Reshaping a minibinder against a YbjN domain-containing protein

An arginine on a beta strand, with a long flexible stem and a positively charged tip, was the most distinctive residue of this site on a YbjN domain-containing protein from Eubacteriales. Every structure and outcome described here was computed, and none was measured in a laboratory.

The target sequence: MASYLPDERVDPAAALLEALAYNGIPYRGEKDGVRFVFEDGSRRWETVCRYAPQTVMIYGVYPFPVADKGRALHQANQVNATLTRGGLFLSGERIVLRVSADLFDAYSAQESITRALEYSAGVMKHFWTQMEACAKQSGVFQH

The starting 70-residue binder: MKRLSVAELREIIKKNFTAGVEYLKEFLDEIENGEDVDDSDNVSAFLNLGGEIRRVLVYLEDGELVLEVQ

In the starting model, that arginine, target R28, lay against binder F27 and formed salt bridges with binder E30 and D41. The binder's first strand ran alongside the target's, with N42 and S44 making backbone hydrogen bonds to target G29 and Y27. This design was the initial baseline.

According to the prediction, D41N made the binder no better or worse at holding the target. The loop aspartate's salt bridge to target R28 became a hydrogen bond from asparagine, which suggested that a neutral polar partner was enough here. The baseline kept D41.

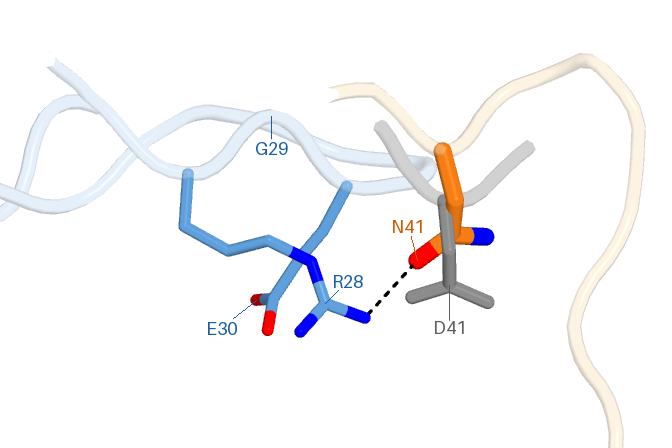
D41N near target R28, G29 and E30, with the old side chain in gray, the new one in orange and target residues in blue. These views use one predicted model apiece and draw its polar contacts as dashes; some don't hold up in repeat predictions, and the text doesn't count them.

For Y23G, the predicted binding outcome against the baseline was a large loss. From the binder's second helix, the tyrosine had rested on target P26, Y27 and F36 and hydrogen-bonded to the backbone of V37. Glycine offered neither a ring nor a hydroxyl, probably the reason the mutant could not be placed reliably on the target. Y23 stayed.

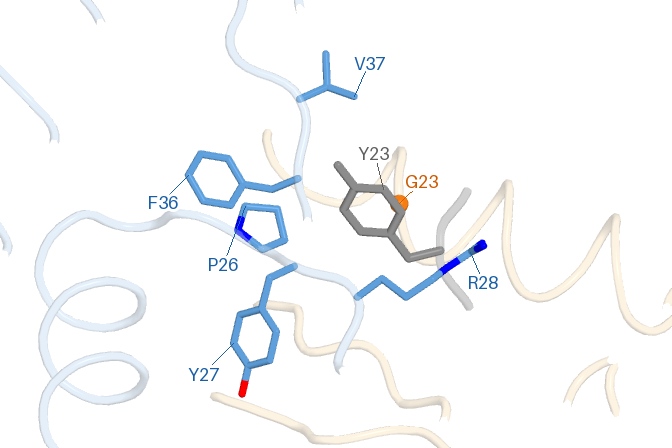
Y23G with target P26, Y27, R28, F36 and V37.

With N42H introduced, the computed affinity rose. Histidine preserved this strand position's backbone hydrogen bond and packing with target G29 and also reached target Y27. The added contact between two ring-bearing residues plausibly explained the gain, even though binder A19 eased away from target P26. This mutant became the baseline.

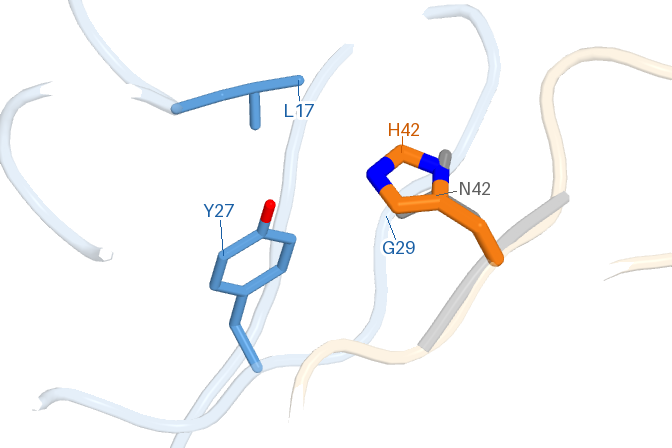
N42H with target L17, Y27 and G29.

E30D left the binder's predicted hold on the target about the same. The shorter acid still formed a salt bridge from the second helix to target R28, and binder E26 picked up another to the same arginine. The extra pairing brought no evident benefit, and the baseline kept its glutamate.

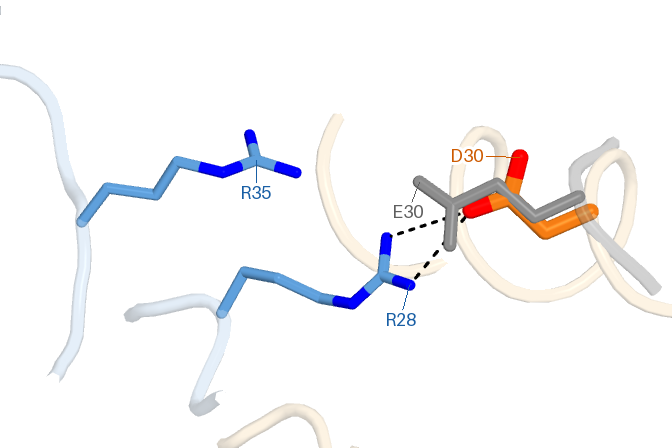
Binder E30D with target R28 and R35.

A19P came out as a gain in modelled binding. The loop alanine had only grazed target P26, whereas proline settled against it, although binder F46 lost its own contact there. Proline's compact ring and restricted backbone may have held the loop in a shape that suited this surface. The replacement was carried forward.

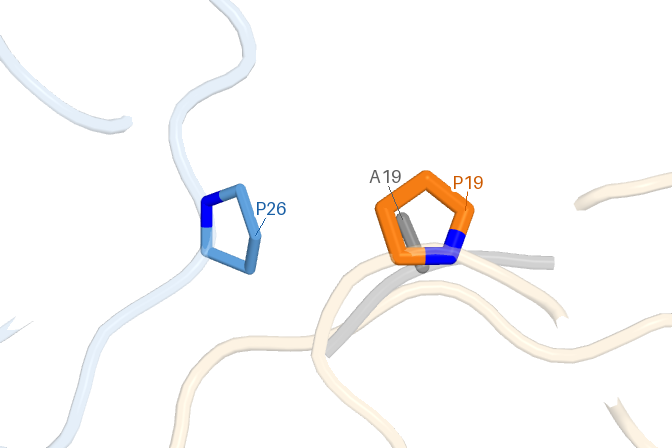
A19P beside target P26.

With P19M, the predicted affinity fell steeply. Methionine still lay against target P26, and binder F46 even regained its contact with that residue, so the contacts did not explain the drop. Since proline had outperformed both a smaller and a larger side chain, backbone restraint seemed a reasonable guess. P19 stayed.

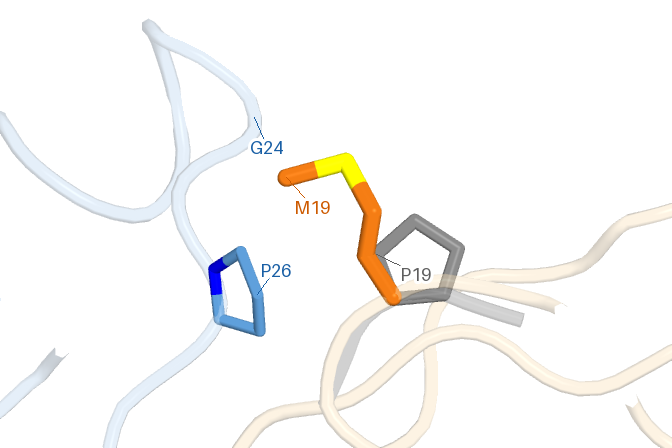
P19M with target G24 and P26.

The prediction had S44A+F46Y making the binder better at holding the target. Both strand positions kept their roles: A44 touched target Y27 and paired with its backbone, while Y46 covered target G24. The new hydrogen bonds appeared elsewhere, from binder H42 to target Y27 and from binder R55 to the backbone of target I25. The strand may have seated more favorably, but neither replacement could be credited alone. Both entered the baseline.

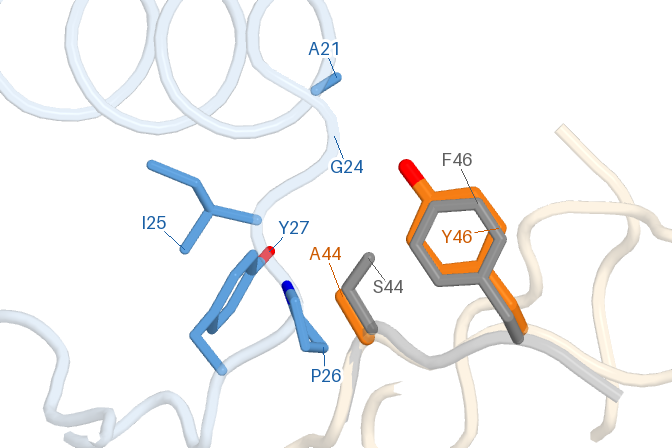
S44A+F46Y with target A21, G24, I25, P26 and Y27.

For F27Q+A44V, the computed binding outcome was a heavy loss. Binder F27 had leaned on target R28 and A44 had paired with target Y27, but the mutant had no trustworthy bound arrangement. Glutamine removed an aromatic face, and branched valine may have crowded the paired strands. Either could have been responsible, and neither was kept.

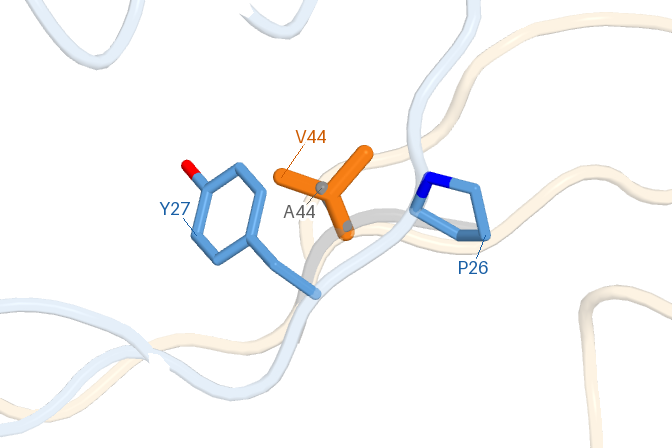
A44V, laid onto the earlier design's pose, with target P26 and Y27.

With E30Q in the binder, the expected affinity held steady. The salt bridge to target R28 gave way to a hydrogen bond, much as at position 41. Apparently either acid could become an amide while the other remained. The baseline did not change.

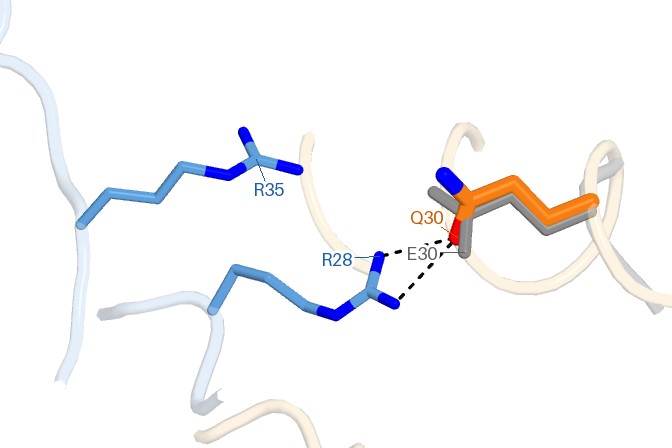
Binder E30Q with target R28 and R35.

Y23D+D41T was predicted to make the binder far worse at holding the target. The replacements removed the tyrosine that spanned target P26, Y27 and F36 along with an acid that paired with target R28, and no convincing complex emerged. The earlier glycine mutant made loss of the tyrosine the likelier cause, though threonine's share was not isolated. Both were discarded.

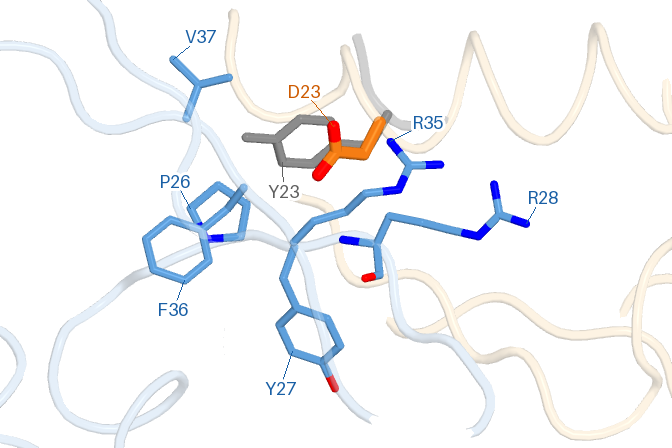
Y23D, laid onto the earlier design's pose, with target P26, Y27, R28, R35, F36 and V37.

Set against the baseline, H42P was a large loss in predicted binding. A backbone hydrogen bond to target G29 survived, but the histidine's packing on target Y27 and G29 and its hydrogen bond to that tyrosine disappeared. The binder also shifted, separating its P19, S40 and D41 from target P26, K31 and R28, respectively. Proline, which lacks an amide hydrogen and fits poorly in most strands, probably distorted the pairing. H42 stayed.

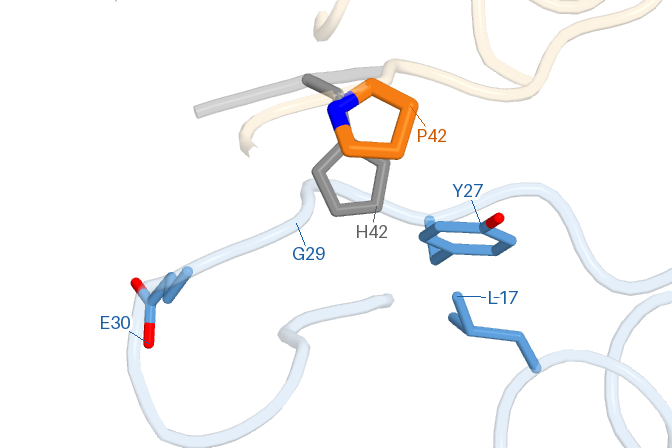
H42P with target L17, Y27, G29 and E30.

After F27Y, the modelled affinity was essentially unchanged. The binder's new tyrosine lay against target R28 as phenylalanine had, suggesting that the ring did the work and the hydroxyl added little. The baseline retained phenylalanine.

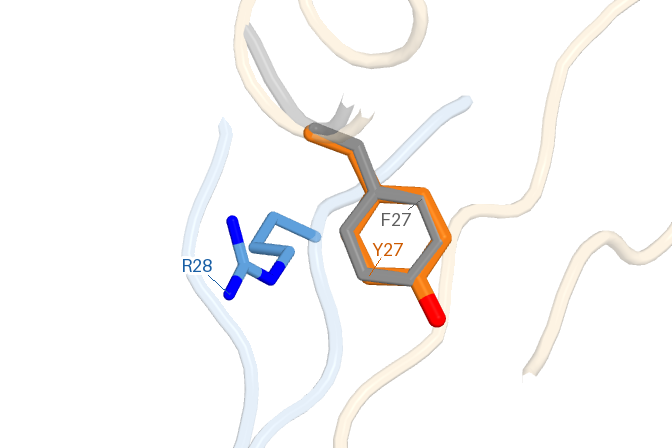
Binder F27Y beside target R28.

By the prediction, F27R left the binder much less able to hold the target. Where an aromatic ring had met target R28, a second positive charge now sat close by, and binder D41 lost its salt bridge to that arginine. Repulsion together with the missing ring was the likely explanation, and the mutant was dropped.

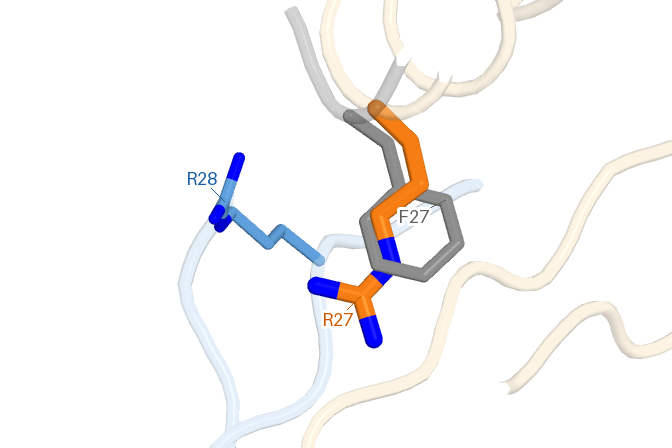
Binder F27R beside target R28.

The computed binding outcome for S40T was a wash. Threonine maintained the loop's contact with target K31 and added a hydrogen bond to its backbone. Such a bond may do little more than replace one to water. S40 remained in the baseline.

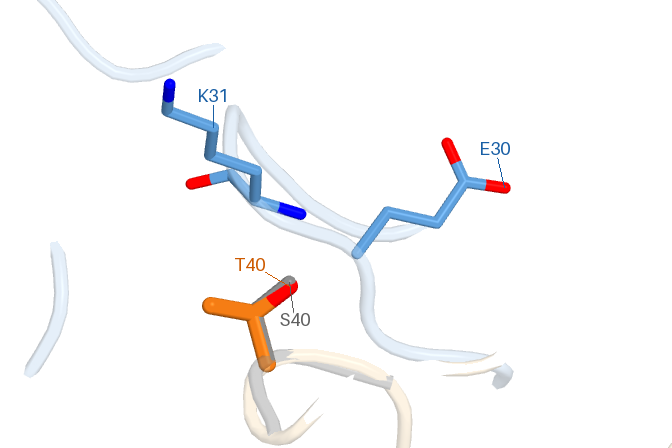
S40T with target E30 and K31.

With H42E+Y46F introduced, the predicted affinity fell. Glutamate still touched and hydrogen-bonded to target Y27 and kept the backbone bond to target G29, but no longer packed against that glycine. Phenylalanine covered target G24 as tyrosine had. Binder D41 also ended up near the like-charged target E30. Poorer packing and repulsion could both have contributed, but the two replacements could not be disentangled, and neither was adopted.

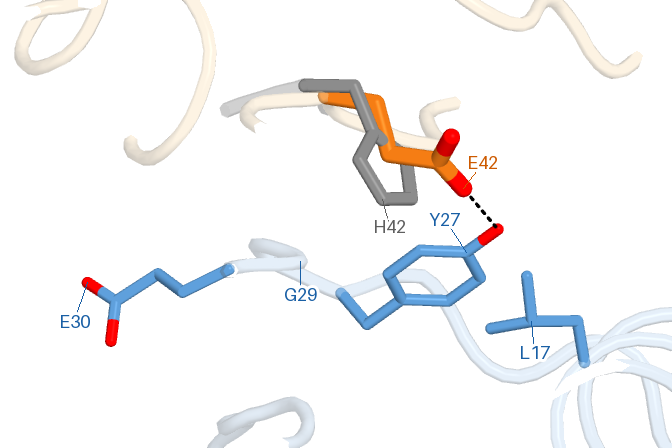
H42E with target L17, Y27, G29 and E30.

R55L weakened the binder's predicted hold on the target. From the second strand, arginine had touched target A21 and hydrogen-bonded to the backbone of target I25. Leucine found no lasting contact, and the hydrogen bond between binder H42 and target Y27 vanished too. The position seemed to benefit from arginine's reach and polar tip, and R55 stayed.

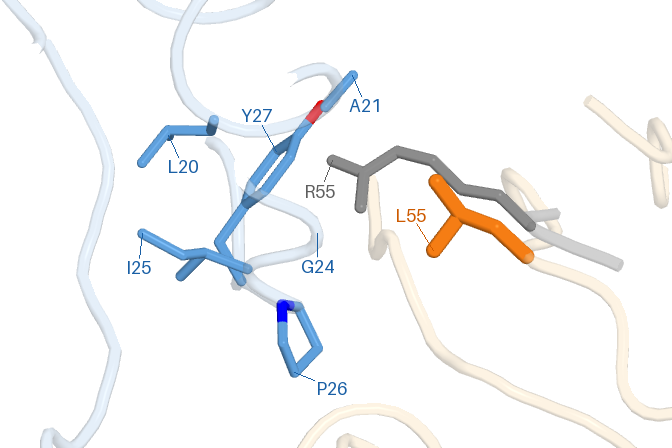
R55L with target L20, A21, G24, I25, P26 and Y27.

The best design overall carried A19P+N42H+S44A+F46Y. It was predicted to bind far better than the starting design, and its interface was modelled with confidence.

Its sequence: MKRLSVAELREIIKKNFTPGVEYLKEFLDEIENGEDVDDSDHVAAYLNLGGEIRRVLVYLEDGELVLEVQ

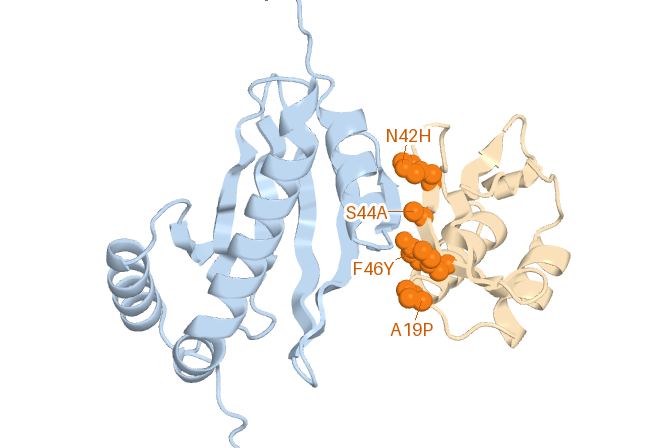
The whole final complex, with the target in pale blue, the binder in pale orange and the side chains that differ from the start as orange spheres.

Taken together, the predictions favored a binder that paired a strand with the backbone of target Y27 and G29 and placed rings around that pairing. Tyrosine at binder position 23 covered target P26, Y27 and F36, proline at 19 met target P26, and histidine at 42 engaged target Y27 and G29. Alanine at 44 and tyrosine at 46 were favored as a pair, with arginine at 55 reaching the backbone of target I25. Target R28 was well served by an aromatic ring at binder position 27 and by acids at 30 and 41, either of which could singly be an amide. Serine and threonine did equally well at 40.

The predictions argued against removing the tyrosine at binder position 23, putting proline in the strand at 42, exchanging the loop proline at 19 for methionine, facing target R28 with a positive charge, or using a shorter, nonpolar side chain at 55. An extra hydrogen bond or salt bridge did not by itself ensure better predicted binding.